# Sequence variants of a minibinder for CbpM

The target was the chaperone modulatory protein CbpM from Maricaulis.

Target sequence: MSENLTANEIIDAVAALTAERLTTYIEIGIIMPIQGEAGPLFAPVDCARLQLICELEQSHELADEALEMVMSLVDQLHSARADLQALGAAVDAQPVAVREQVLAAWRARRGG

Starting binder sequence: SSAAEFFLKIVEEEKEEFKALVDYYEEKEKKLGGDDASAKIIRQYYKKYYDFLDKIAEDLKKGEEKKAFERIKDFLKN

Predicted complex (target, then binder):
Amino acid sequence: MSENLTANEIIDAVAALTAERLTTYIEIGIIMPIQGEAGPLFAPVDCARLQLICELEQSHELADEALEMVMSLVDQLHSARADLQALGAAVDAQPVAVREQVLAAWRARRGG
Amino acid sequence: SSAAEFFLKIVEEEKEEFKALVDYYEEKEKKLGGDDASAKIIRQYYKKYYDFLDKIAEDLKKGEEKKAFERIKDFLKN
Repeated sequence: MSENLTANEIIDAVAALTAERLTTYIEIGIIMPIQGEAGPLFAPVDCARLQLICELEQSHELADEALEMVMSLVDQLHSARADLQALGAAVDAQPVAVREQVLAAWRARRGG
Repeated sequence: SSAAEFFLKIVEEEKEEFKALVDYYEEKEKKLGGDDASAKIIRQYYKKYYDFLDKIAEDLKKGEEKKAFERIKDFLKN
């Protein structure tokens, strides 16, 4: 499948997905739609991820608070990976002297 | 449970992504003879996430869901 789905199409394709839930997942960053001219578009991989998330949410084995923590974890991991990939690429594009300045600043802050 | 299996699947997928990035930066450090200290820093950040996810996956495989959620809660506070 090479085409992205509209919001209405992905809501129809994913059992138990509602517009309210989709909006929440976008707001918390679990789903990052592509901005189309007529509104948000969703990749086929988003459909598979939403199916799994909605199945989990329908399970009564987890309290709402625990589900929210897992969704927050997934969001933070995705953001961390994307940010570190972007940082790595940006640093790779710089001269060695600039990379050394970044390292010195990081060491001074003991960033982890 | 089906919820625990779902969480484990997500955790394993994220763990594999971080592992690949750890390996990439480890090879980059070796090829540059340690001259690129920024690659080492980035690798260390990816490794921290990998180790954390590995512990979560271990807890879930053992059926220790409460322990896994306690780790997640502590992680999210930092």

All structures and binding outcomes described here were computed rather than measured.

Candidate 1. Y25->W made no real difference to predicted binding compared with the template, meaning the best design so far, here the starting sequence. The mutation enlarged an aromatic side chain in the binder's first helix. Neither version could be placed reliably on the target, so there were no contacts to compare.

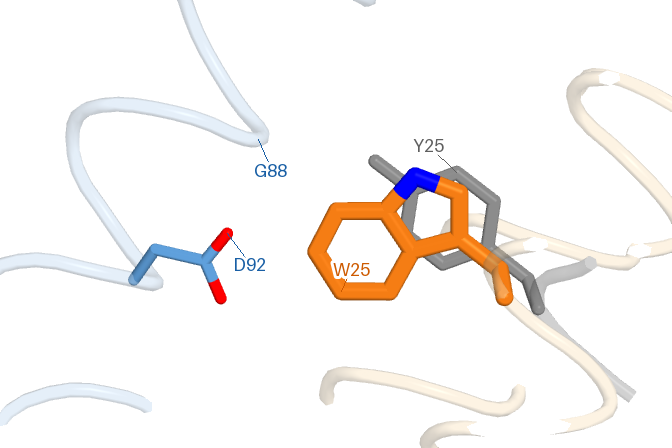
Y25->W, with the old side chain in gray, the new one in orange and target residues G88 and D92 in blue. These views use one predicted model apiece and draw its polar contacts as dashes; the text counts only contacts that most of the models share.

Candidate 2. The computed verdict on F6->H + I10->V was that the pair was inconsequential. Both mutations reduced the hydrophobic surface of helix 1, one with a more polar ring and the other with a shorter branch. The binding mode remained uncertain, so the tie said little about either position.

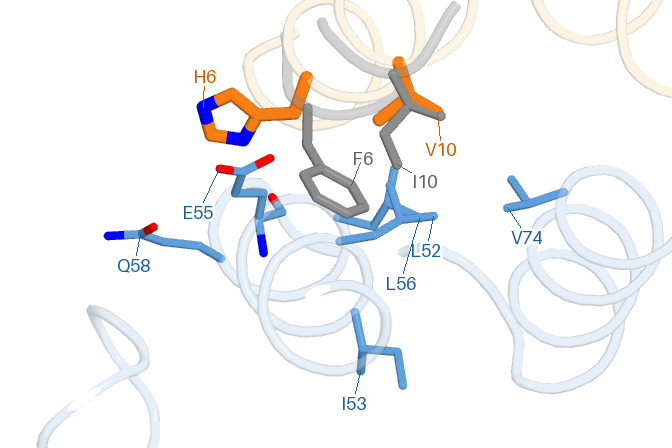
F6->H + I10->V, shown with target residues including L52, I53, L56 and V74.

Candidate 3. Y45->N gave a binder predicted to be roughly equivalent. A large aromatic ring in helix 2 became a small polar amide, but without a trustworthy arrangement of the complex, contacts could not explain why so little changed.

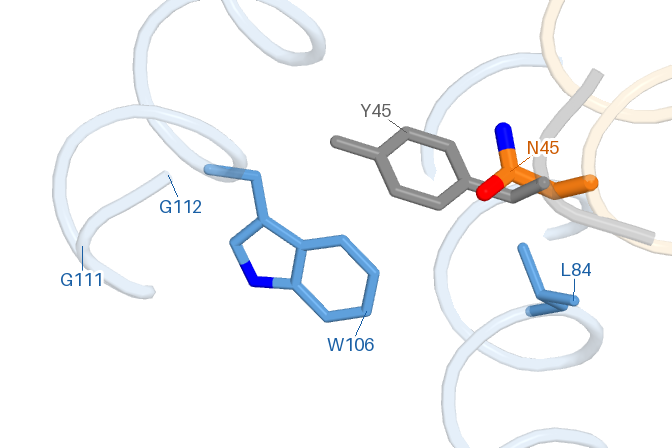
Y45->N, shown with target residues L84, W106, G111 and G112.

Candidate 4. F75->M was neutral for modelled binding. It traded a rigid ring in helix 3 for a flexible side chain that was still hydrophobic. Where the binder sat on the target was no clearer than before.

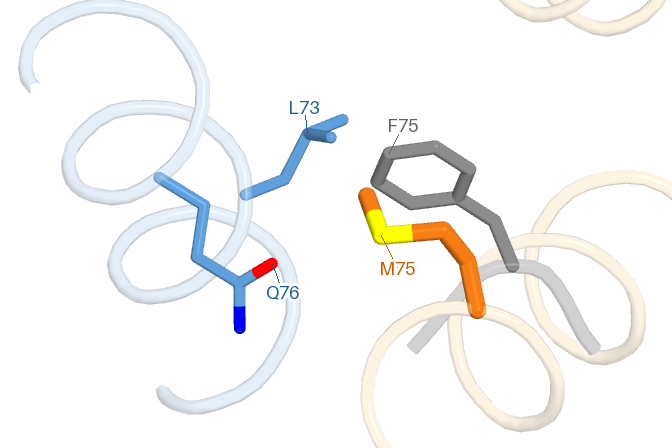
F75->M, shown with target residues L73 and Q76.

Candidate 5. The predicted affinity of the Y25->I variant came out behind the template's. No dependable contacts were available to explain the drop. Since tryptophan had been tolerated here, this part of helix 1 may have preferred a broad aromatic ring to a smaller, branched side chain.

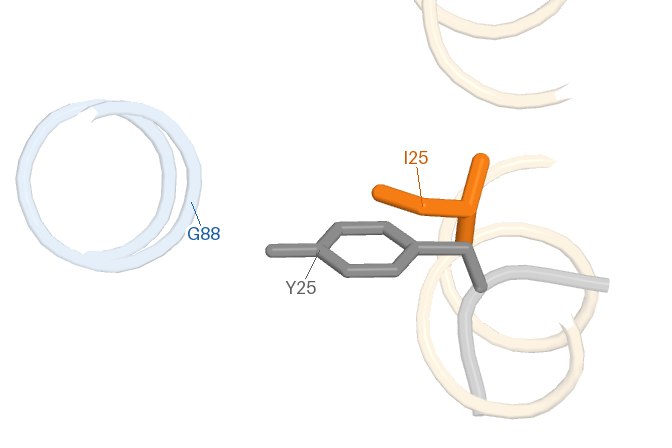
Y25->I, shown with target residue G88.

Candidate 6. The sequence containing S2->K was predicted to bind about as tightly as the template. It put a long, positively charged side chain at the beginning of helix 1. The interface remained unresolved, and the starting sequence stayed on as the template.

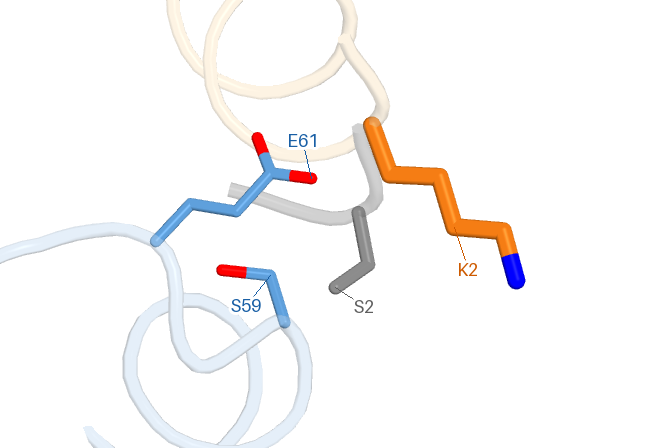
S2->K, shown with target residues S59 and E61.

Candidate 7. I72->L made predicted binding stronger. The binder now took up a well-defined position, with L72 in helix 3 resting against the target's M69, V70 and L73. Leucine is the same size as isoleucine but branches farther from the backbone and is generally more comfortable in a helix. Either property may have helped it fit this hydrophobic patch. This candidate became the template.

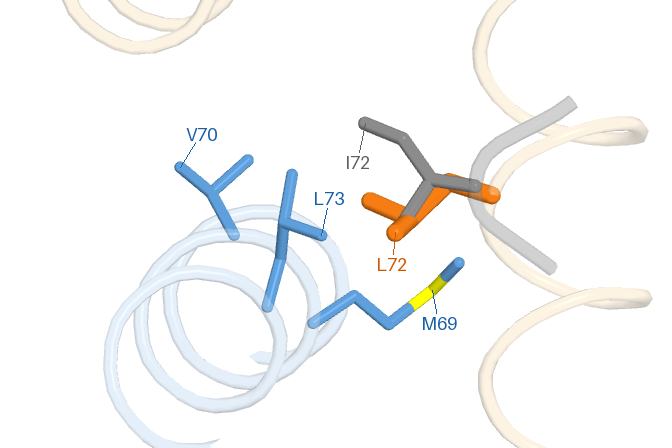
I72->L, shown with target residues M69, V70 and L73.

Candidate 8. I41->K was judged detrimental to predicted binding. In the template, I41 in helix 2 lay against the target's L103, W106 and R107, whereas with lysine the binder could no longer be positioned with confidence. A positive charge was probably a poor match for a site made of hydrophobic side chains and an arginine.

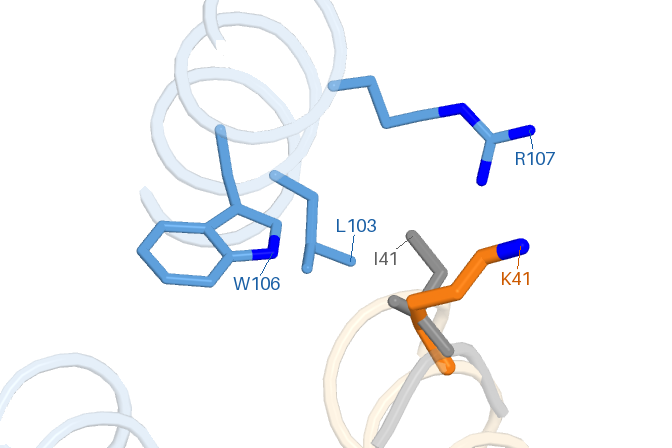
I41->K, shown with target residues L103, W106 and R107.

Candidate 9. A37->K + L76->G gave a binder predicted to be severely impaired. A37 in helix 2 had only grazed the target's L103 and R107, while L76 in helix 3 had leaned on the target's M69 and S72. The variant had no reliable binding mode. Glycine removed a packing side chain and may have loosened the helix, and lysine may have been repelled by the target's R107, but their effects could not be separated.

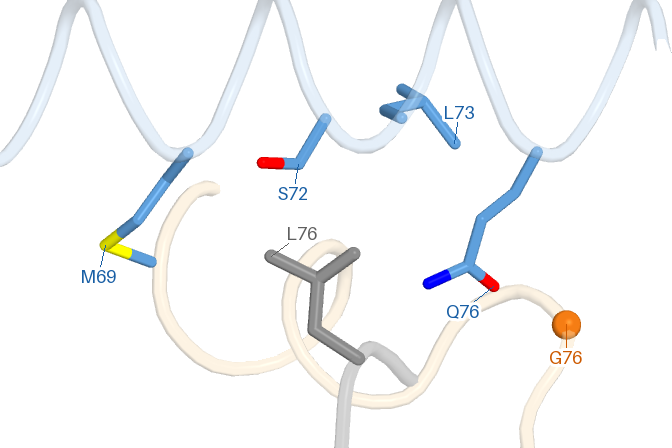
L76->G, with the variant laid onto the template's pose, shown with target residues M69, S72, L73 and Q76.

Candidate 10. E14->P + L76->V was highly unfavorable for modelled binding. The binder's E14 had touched the target's L77 and formed a salt bridge with its R81, and after the mutations the whole placement became uncertain. Proline carries no charge and tends to break helices, which could have damaged helix 1. Valine may also have been too short to reach the target's M69 and S72 as leucine had. Either mutation, or both, could have caused the loss.

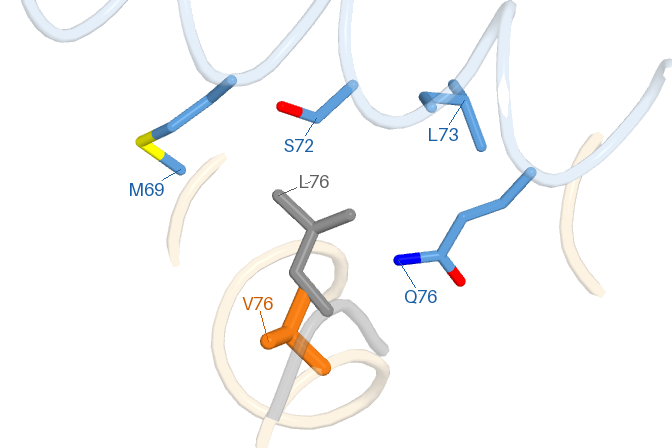
L76->V, with the variant laid onto the template's pose, shown with target residues M69, S72, L73 and Q76.

Candidate 11. The computed affinity of the K40->V variant came out far ahead. Lysine at this helix 2 position had made no consistent contact, whereas valine settled against the target's L103. Its neighbors gained too: the binder's A37 met the target's R99, S38 hydrogen-bonded to the target's D92, and I42 reached the target's L84. Replacing a positive charge with a compact hydrophobic group plausibly let the helix sit closer to this arginine-rich stretch of CbpM. The mutation joined I72->L in the template.

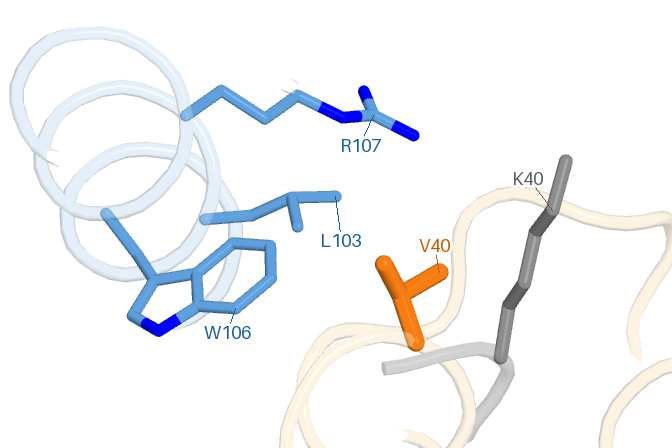
K40->V, shown with target residues L103, W106 and R107.

Candidate 12. The prediction for F69->I was a detrimental change. The phenylalanine in helix 3 had rested on the target's A66, while isoleucine only brushed the target's M69. Over in helix 1, the binder's F6 also lost contact with the target's L67. A small alanine leaves room for a large partner, and the ring's reach was probably needed to fill that space.

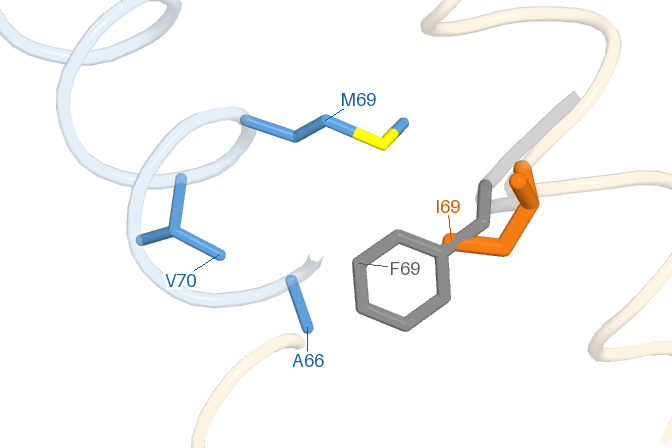
F69->I, shown with target residues A66, M69 and V70.

Candidate 13. The sequence containing I42->L + K48->D was predicted to bind more tightly. In helix 2, K48 had held a positive charge close to the target's R110, and aspartate turned that pairing into a salt bridge. Leucine at position 42 kept isoleucine's contacts with the target's L84 and G88 but gave up L87. Nearby, the binder's S38 gained packing with the target's V91, Q44 met the target's R110, and Y45 hydrogen-bonded to the target's W106. The charge reversal offered a natural explanation, but neither mutation was tested alone, so the credit belonged to the pair. Both entered the template.

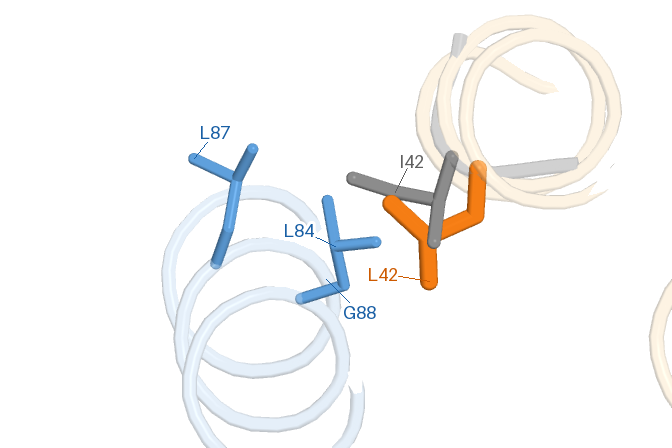
I42->L, shown with target residues L84, L87 and G88.

Candidate 14. I41->Y made predicted binding much weaker. Tyrosine kept isoleucine's contact with the target's W106 and also reached its V91. Elsewhere along helix 2, however, the binder's S38, L42 and Y49 lost their contacts with the target's V91, G88 and L84, respectively. The bulky ring may have acted as a wedge, touching more of the target itself while lifting its neighbors away.

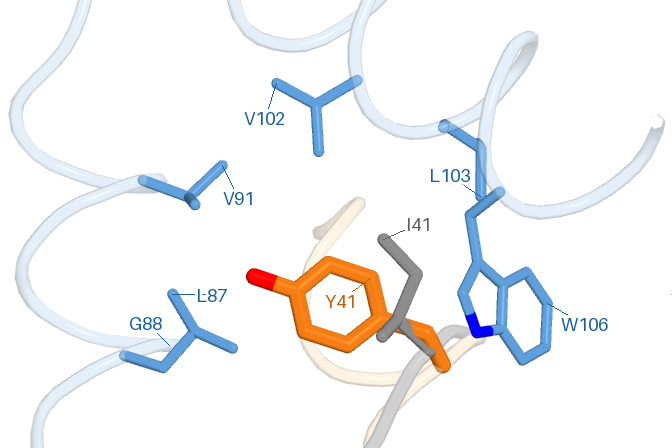
I41->Y, shown with target residues including G88, V91, L103 and W106.

Candidate 15. I41->V gave an essentially equivalent binder in the predictions. Valine still lay against the target's W106, although the binder's Y49 lost touch with the target's L84. Set beside the lysine and tyrosine results, this suggested that position 41 suited a modestly sized aliphatic side chain. The template kept its isoleucine.

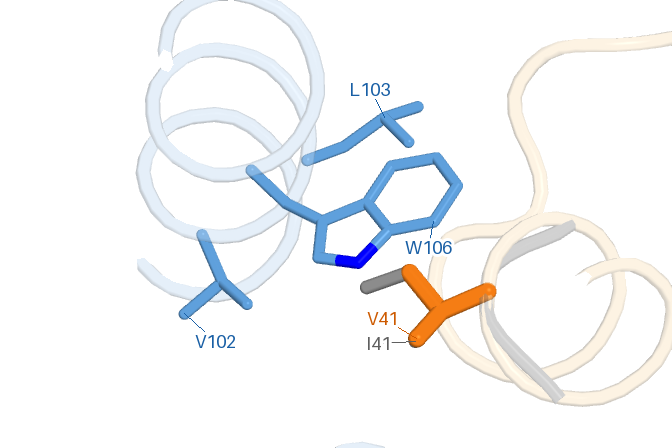
I41->V, shown with target residues V102, L103 and W106.

Candidate 16. E5->D was neutral for computed binding. The glutamate in helix 1 had only skimmed the target's H60, and the shorter aspartate kept the charge but made no lasting contact. The binder's Y49 again parted from the target's L84. Position 5 appeared to be peripheral, and the mutation was not carried forward.

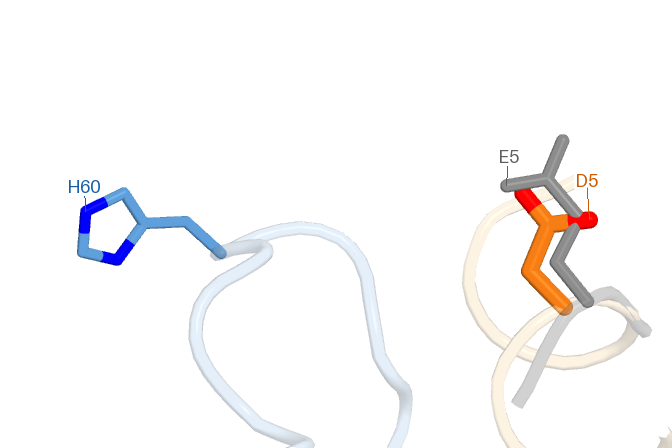
E5->D, shown with target residue H60.

The best design overall was candidate 13, which carried K40->V + I42->L + K48->D + I72->L. It was predicted to bind far better than the starting sequence, and its interface was modelled with confidence.

Final binder sequence: SSAAEFFLKIVEEEKEEFKALVDYYEEKEKKLGGDDASAVILRQYYKDYYDFLDKIAEDLKKGEEKKAFERLKDFLKN

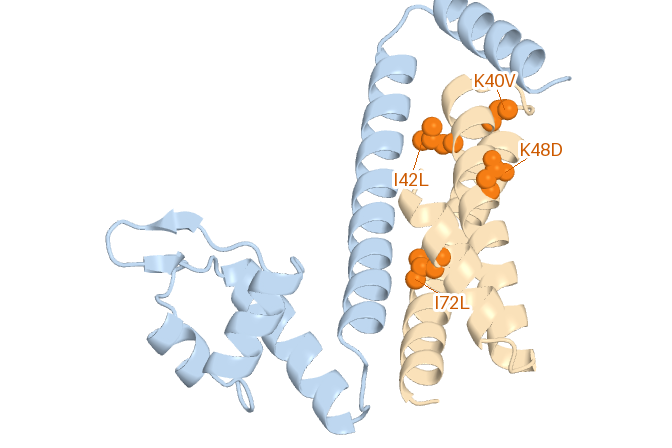
The whole final complex, with the target in pale blue, the binder in pale orange and the side chains that differ from the start as orange spheres.

The predictions favored a binder that laid hydrophobic side chains from all three helices along the helices of CbpM. In helix 3, that meant leucine at 72 against the target's M69, V70 and L73, and phenylalanine over isoleucine at 69, with the binder's F75 and L76 extending the patch. In helix 2, it meant valine at 40 against the target's L103, isoleucine or valine at 41 against its W106, and an aliphatic residue at 42 against its L84 and G88.

In the final model, the binder's F6, F7 and I10 also gathered around the target's V70, while the binder's F18, L21, Y45, Y46, Y49 and L53 covered the target from L77 to L84. These roles rested on the structure alone, since the mutations at 6, 10 and 45, like the one at 75, were tried before there was a defined interface to disturb.

Around this core, the favored design set acidic side chains opposite the target's arginines, pairing the binder's E14, D35 and D48 with R81, R107 and R110, respectively, and used S38 to hydrogen-bond to the target's D92. The predictions disfavored lysine at binder positions 40 and 41, a bulky tyrosine at 41, and isoleucine at 25. On the less direct evidence of paired mutations, they also argued against lysine at 37 or 48, proline at 14, and shortening the leucine at 76.